Biochemist: What is the target?

Structural biologist: An ArnR1-like winged helix-turn-helix domain-containing protein from a Candidatus Woesearchaeota archaeon, possibly just one domain of it. The site is largely helical, with an adjoining loop, and mixes hydrophobic and charged side chains.

Biochemist: The binder is a nanobody, numbered sequentially rather than by an antibody scheme.

The target sequence is: MKEAFKATILEFLLKKNCIGGAHTPLDRVKSCIELHSKQDKKEFEQALDELVKENWVISASKRTGKGTDTHLSLNPRTLNQISEYLRTH

The starting nanobody is: QVQLVESGGGLVQAGGSLRLSCGASGTFPDFDNMGWYRQASGKQRELVASIFLIRAPLYADSVKGRFTISRDNAKNTVYLQMNSLKPEDTAVYYCKAIGDTTEGVERYWGQGTQVTVSS

In silico complex, binder last:
Amino acid sequence: MKEAFKATILEFLLKKNCIGGAHTPLDRVKSCIELHSKQDKKEFEQALDELVKENWVISASKRTGKGTDTHLSLNPRTLNQISEYLRTH
Amino acid sequence: QVQLVESGGGLVQAGGSLRLSCGASGTFPDFDNMGWYRQASGKQRELVASIFLIRAPLYADSVKGRFTISRDNAKNTVYLQMNSLKPEDTAVYYCKAIGDTTEGVERYWGQGTQVTVSS
Repeated sequence: MKEAFKATILEFLLKKNCIGGAHTPLDRVKSCIELHSKQDKKEFEQALDELVKENWVISASKRTGKGTDTHLSLNPRTLNQISEYLRTH
Repeated sequence: QVQLVESGGGLVQAGGSLRLSCGASGTFPDFDNMGWYRQASGKQRELVASIFLIRAPLYADSVKGRFTISRDNAKNTVYLQMNSLKPEDTAVYYCKAIGDTTEGVERYWGQGTQVTVSS
């Protein structure tokens, strides 16, 4: 399941062209996936953490007038690795 | 406006099969997430299966191995193949779709189709 969530995050960001300086709010990604169980939500967060740790996904906190929002984008230096991962998962 | 229309429900004997279809009409052709939910009498609506983009689908534990969700992206159509049906699968089955647009995330529900599994 965690591997499916990694592929899901990567494919969403790729489809929306969120690469490098082009990013999207994490809350928007979550709104489109719409997870229901506590276990699935936990596995989603673990999948995201792994992608950030592997340096495939850039996670940046953006300060706003209402607090801090997390934004995601694909690391352009890893696009070949991401593409190969999506072909096999 | 986008309208989701379910079909394929009905009465079937335990152990039988049904195939549900859900098609979308209107100007919102590219949903990111499509899925099936069900509500049995006196119970809360629950996820049955969903499919996000082209990824492996999510299933409720109670239907794994018996139900298969699939999607035809060219037609904005989602299917639910239901095999080895049990009386506890009796419910109204609802199609749901989620689209991500430049103006926001939109959610749509179908009107539902009754599935009744007799023993």

What kind of evidence is there?

Structural biologist: All the structures and binding effects are computed predictions, with no experimental measurement behind them. Each mutant is compared with the parent sequence, meaning the best design so far.

Biochemist: What happens with leucine in place of Gly104 in the binder's CDR3?

Structural biologist: The glycine only grazes the target's Arg28. This mutant is predicted to bind worse. Leucine gets no better hold on Arg28, while the binder's Leu58 loses target Phe5 and its Val105 loses target Ser31. A bulky hydrophobic group here may unsettle the fit without adding anything.

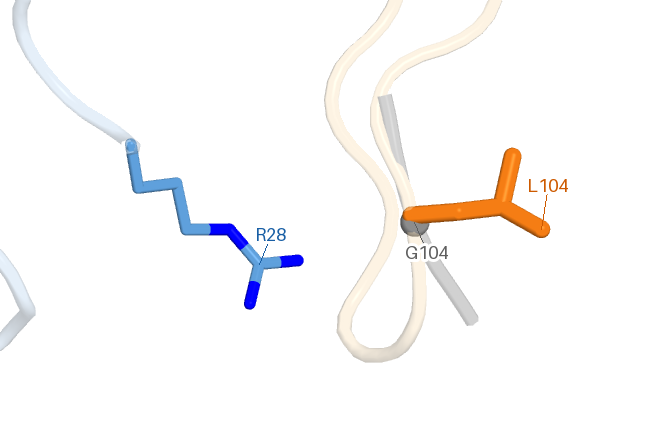
Leucine in place of Gly104 near Arg28, with the old residue gray, the new one orange and target residues blue. Throughout, dashed lines are the polar contacts of just the one model drawn; the discussion ignores those that don't recur across predictions.

Biochemist: And serine in place of Gly104, with tryptophan in place of Phe52 in CDR2?

Structural biologist: Phe52 lies against the target's Thr8, Phe12, Cys32 and Ile33, a mostly nonpolar patch. Worse binding is predicted for the pair. Tryptophan keeps only Thr8 and Ile33, and serine just brushes Arg28. The larger ring may fit awkwardly, but either substitution could be responsible.

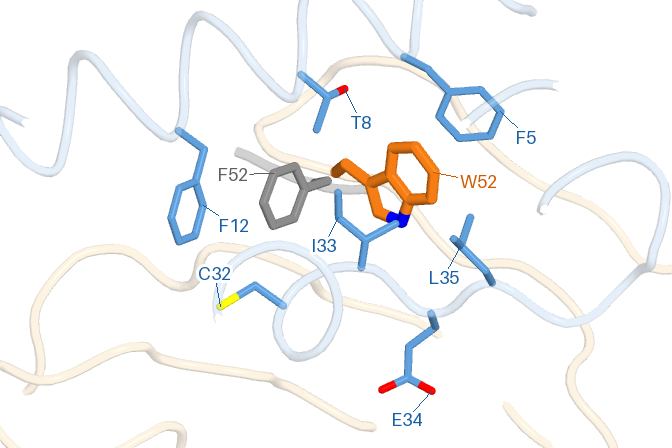
Tryptophan in place of Phe52, with target residues including Thr8, Phe12, Cys32 and Ile33.

Biochemist: What about glutamate in place of Phe52 and tyrosine in place of Arg55?

Structural biologist: Phe52 covers that patch, while the binder's Arg55 rests on target Ala7, forms a salt bridge with Glu11 and hydrogen-bonds to the His89 backbone. The mutant is predicted to bind far worse, and has no reliable docked structure. Burying a charge and giving up a salt bridge could both be costly.

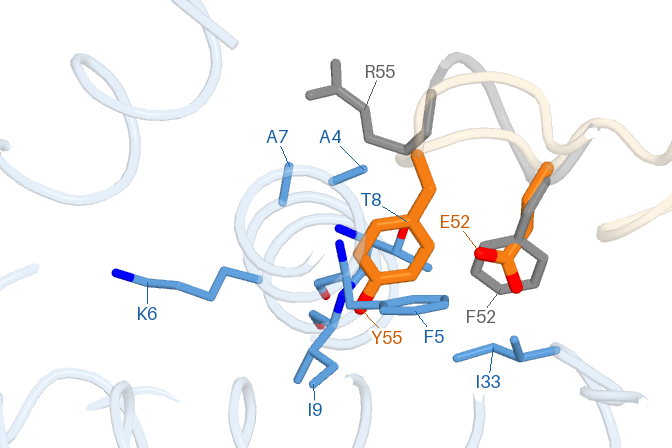
Glutamate in place of Phe52 and tyrosine in place of Arg55, overlaid on the parent's pose near target Ala7, Thr8 and Ile33.

Biochemist: Does leucine in place of Thr102 in CDR3 change anything?

Structural biologist: The threonine has no lasting contact with the target. Predicted binding stays about the same, so the parent sequence stands. Leucine finds no steady partner either, which probably leaves its hydrophobic surface unused.

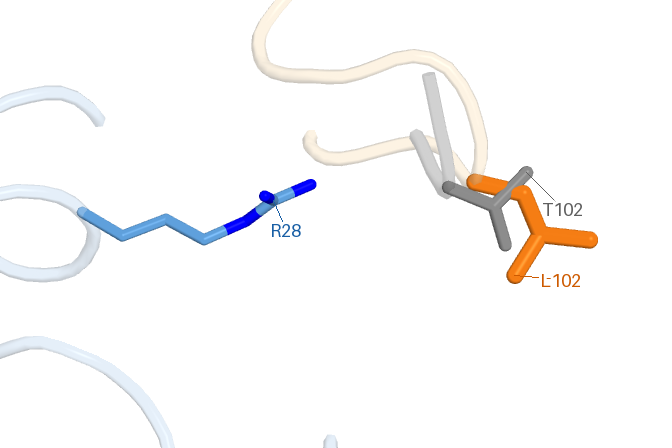
Leucine in place of Thr102, with target Arg28.

Biochemist: How about valine in place of Leu58 in CDR2?

Structural biologist: That leucine nestles against the target's Met1 and Phe5. With valine, the nanobody is predicted to bind worse. Both contacts disappear, presumably because the shorter side chain cannot reach them.

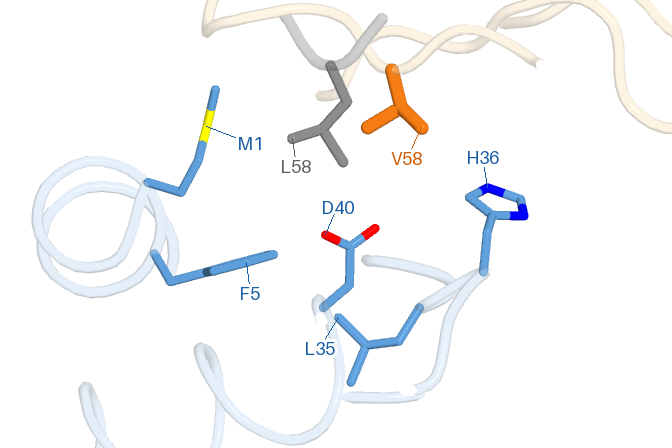
Valine in place of Leu58, with target residues including Met1, Phe5 and Asp40.

Biochemist: Take isoleucine in place of Asn33 in CDR1, plus isoleucine in place of Val105 in CDR3.

Structural biologist: The binder's Asn33 hydrogen-bonds to the backbone of target Cys32 and Ile33, and its Val105 sits against target Ser31 and Cys32. Together the substitutions are predicted to make binding far worse, and no dependable binding mode emerges. An isoleucine side chain cannot form the asparagine's hydrogen bonds, a plausible cause, though crowding at position 105 may contribute.

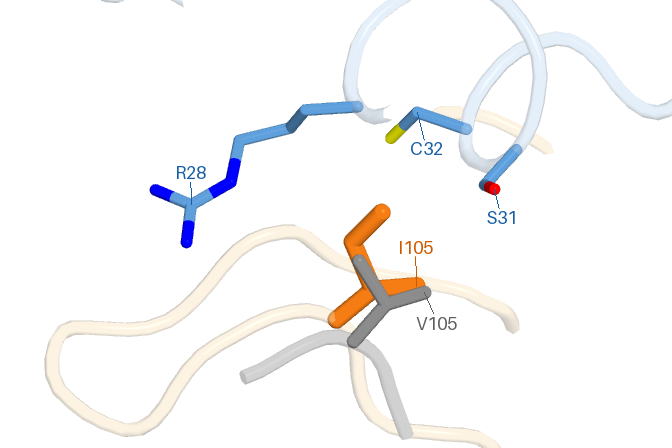
Isoleucine in place of Val105, with target Arg28, Ser31 and Cys32.

Biochemist: What does aspartate in place of Gly104 do?

Structural biologist: The glycine, again, hardly meets target Arg28. This mutant is predicted to bind about as well as the parent sequence, which stays. Aspartate forms no salt bridge with Arg28, though the binder's Arg55 adds packing against target Glu11. Since aspartate is tolerated, the position evidently need not be glycine, and may accept a negative charge near the arginine more readily than a hydrophobic group.

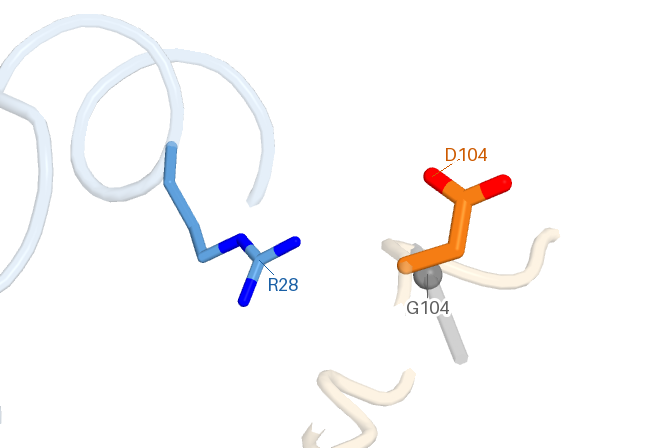
Aspartate in place of Gly104, with target Arg28.

Biochemist: And glutamine in place of Arg107 in CDR3?

Structural biologist: The arginine makes a salt bridge with target Glu34 and a hydrogen bond to the Ser31 backbone. The prediction is for worse binding. Glutamine merely skims Glu34, probably because it lacks the charge and reach. Elsewhere, binder Arg55 gains packing on target Glu11, and binder Leu58 slips off target Phe5.

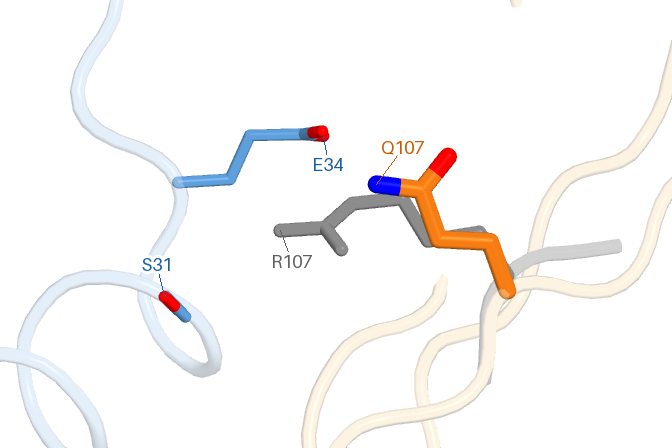
Glutamine in place of Arg107, with target Ser31 and Glu34.

Biochemist: What about valine in place of Leu53 in CDR2?

Structural biologist: Leu53 leans on the target's Glu11 and Lys15, whose side chains have nonpolar stems beneath their charged tips. The valine mutant is predicted to bind worse. It retains Glu11 but loses Lys15, suggesting that this position needs more length.

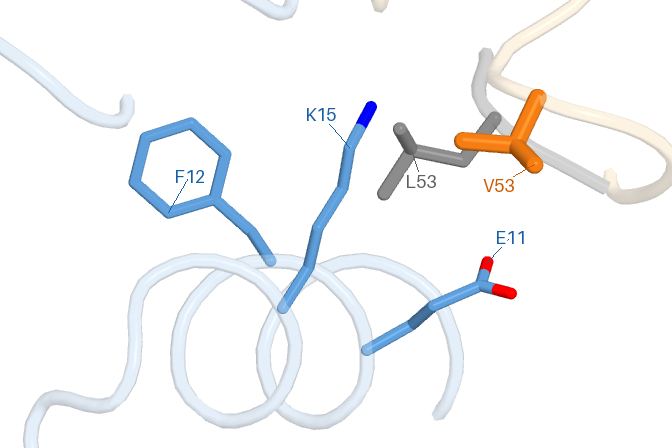
Valine in place of Leu53, with target Glu11, Phe12 and Lys15.

Biochemist: Suppose there is aspartate in place of Asn33.

Structural biologist: This is the asparagine bonded to the backbone of target Cys32 and Ile33. Far worse binding is predicted, with no trustworthy placement on the target. Aspartate has nearly the same shape but cannot donate hydrogen bonds, and it brings a negative charge near target Glu34. As isoleucine cannot donate either, the asparagine's amide is probably what matters.

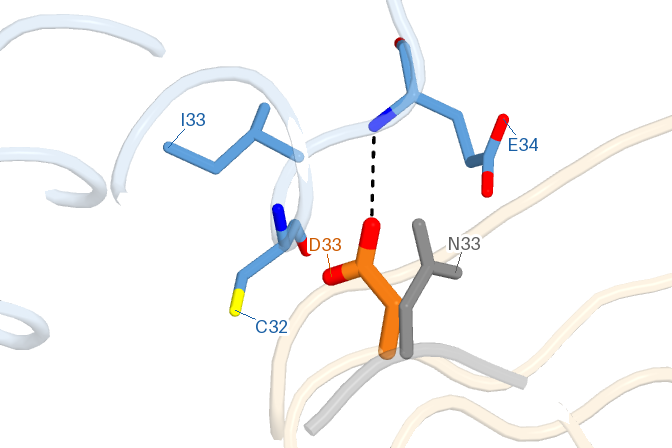
Aspartate in place of Asn33, with target Cys32, Ile33 and Glu34.

Biochemist: And glutamate in place of Asp32 in CDR1?

Structural biologist: The aspartate forms salt bridges with target Lys15 and Lys16. This mutant is predicted to bind better and becomes the parent sequence. Glutamate keeps both bridges and also packs against target Phe12 and Cys32. Its extra methylene seems to add nonpolar contact while preserving the charge pairing.

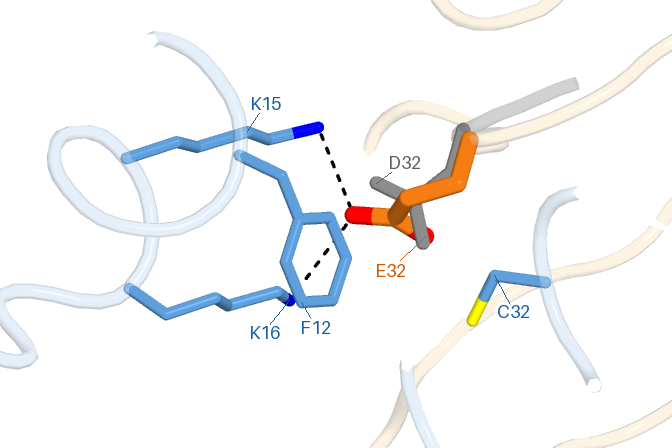
Glutamate in place of Asp32, with target Phe12, Lys15, Lys16 and Cys32.

Biochemist: On that background, what does methionine in place of Leu53 do?

Structural biologist: In this parent, Leu53 rests on target Glu11. Little changes in predicted binding, so leucine stays. Methionine reaches target Glu11, Phe12 and Lys15, and binder Arg55 picks up target Thr8, but binder Glu32 loses target Cys32. The gains and the loss may offset each other. Unlike valine, methionine appears long enough.

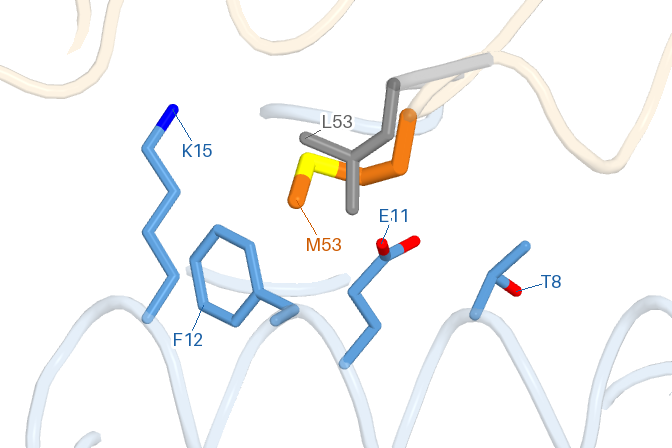
Methionine in place of Leu53, with target Thr8, Glu11, Phe12 and Lys15.

Biochemist: How does isoleucine in place of Phe52 fare?

Structural biologist: The ring still contacts target Thr8, Phe12, Cys32 and Ile33. With isoleucine the nanobody is predicted to bind better, and this is the new parent sequence. Isoleucine touches only Thr8 and Ile33, just as tryptophan does in the earlier mutant, so the contacts don't explain the gain. A compact hydrophobic side chain may simply fit more easily.

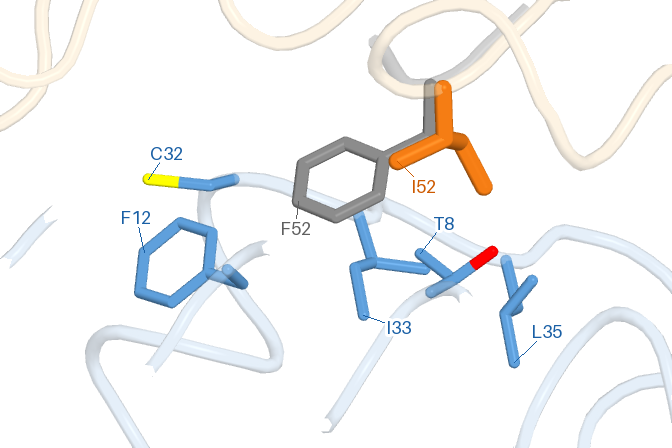
Isoleucine in place of Phe52, with target residues including Thr8, Phe12, Cys32 and Ile33.

Biochemist: What about leucine in place of Ala56 in CDR2, with proline in place of Thr102?

Structural biologist: Ala56 scarcely reaches target Ala4 and Thr8, and Thr102 has no persistent partner. The pair is predicted to bind better, and both substitutions join the parent sequence. Leu56 settles against target Phe5 and Thr8, while Pro102 makes no steady contact. The binder's Leu58 shifts from target Met1 and Phe5 to Asp40, and its Arg55 trades packing on target Glu11 for Thr8. Leucine may fill a gap and proline may stiffen CDR3, but neither appears alone, so the credit cannot be assigned.

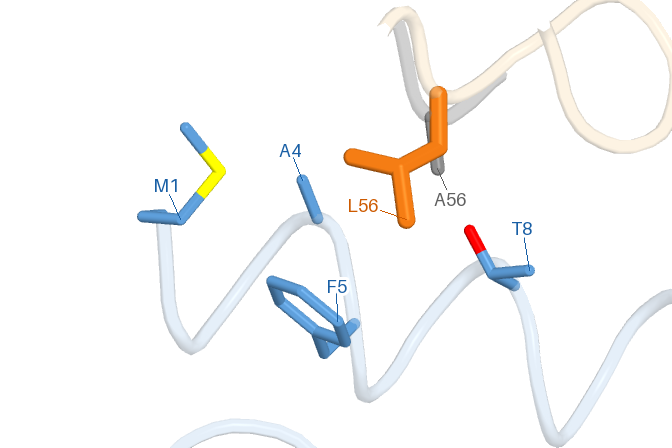
Leucine in place of Ala56, with target Met1, Ala4, Phe5 and Thr8.

Biochemist: And leucine in place of Gly99 in CDR3?

Structural biologist: Gly99 has no regular contact with the target. Binding is predicted to be essentially unchanged, and glycine is kept. Leucine likewise stays clear of the target, which probably explains the result. The binder's Asp30 gains a backbone hydrogen bond with target Lys15, and its Glu32 regains target Cys32, without evident benefit.

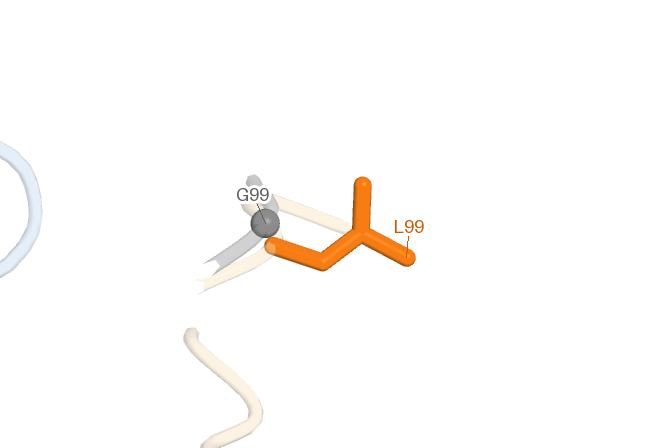
Leucine in place of Gly99, with no target residue near enough to draw.

Biochemist: What happens with tryptophan in place of Ile52 and lysine in place of Leu53?

Structural biologist: Ile52 sits on target Thr8 and Ile33, and Leu53 now on target Glu11 and Phe12. This mutant is predicted to bind far worse. Tryptophan spreads across all those residues, while lysine lies against target Lys15, bringing positive charges together. Binder Glu32 swaps target Phe12 for Cys32, and binder Leu56 gains target Ala4. Binder Asp100 loses a backbone hydrogen bond with target Lys16, and binder Val105 loses target Cys32. Repulsion and crowding are both plausible, and their effects cannot be separated.

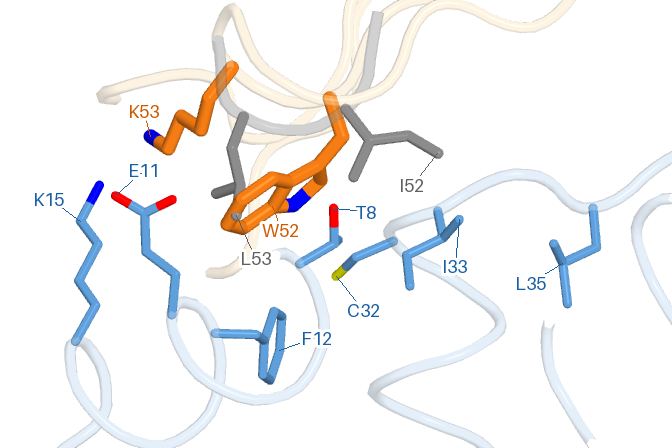
Tryptophan in place of Ile52 and lysine in place of Leu53, with target residues including Thr8, Glu11, Phe12, Lys15 and Ile33.

Biochemist: Which design comes out best overall?

Structural biologist: The nanobody carrying Glu32, Ile52, Leu56 and Pro102. It is predicted to bind far better than the starting design, with a confidently modelled interface.

Its sequence is: QVQLVESGGGLVQAGGSLRLSCGASGTFPDFENMGWYRQASGKQRELVASIILIRLPLYADSVKGRFTISRDNAKNTVYLQMNSLKPEDTAVYYCKAIGDTPEGVERYWGQGTQVTVSS

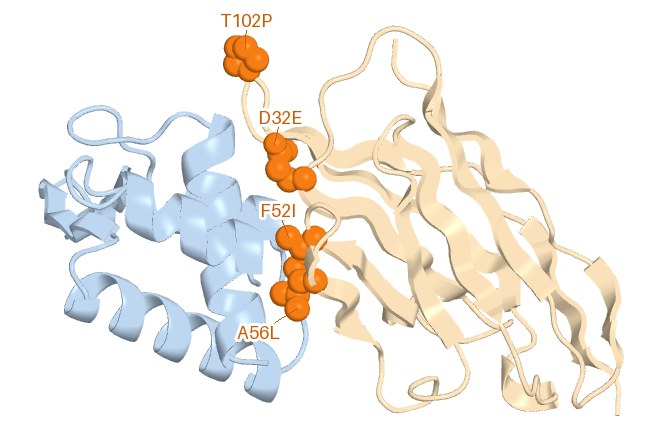
The whole final complex, with the target pale blue, the binder pale orange and side chains that differ from the start as orange spheres.

Biochemist: So what does this target want from a binder?

Structural biologist: The predictions favor hydrophobic packing flanked by matched charges. In CDR2, that means isoleucine at binder position 52 against target Thr8 and Ile33, leucine or methionine at 53, and leucine at 58. Leucine at 56 covers target Phe5 and Thr8, though its benefit is seen only alongside Pro102.

The favored polar contacts are binder Asn33 with the backbone of target Cys32 and Ile33, binder Glu32 with target Lys16, and binder Arg107 with target Glu34. Binder Arg55 also pairs with target Glu11, but is never changed alone. Other modelled contacts are untested: the binder's Asp30 with target Lys15, its Asp100 with target Lys16 and Arg28, its Lys96 with target Glu34, and its framework Tyr37 and Leu47 with target His36.

The predictions argue against replacing the binder's Asn33 or Arg107, shortening 53 or 58 to valine, and putting leucine at 104. On evidence from paired substitutions only, they also discourage tryptophan or glutamate at 52 and lysine at 53. Leucine at 99 or 102, out of the target's reach, brings no predicted gain.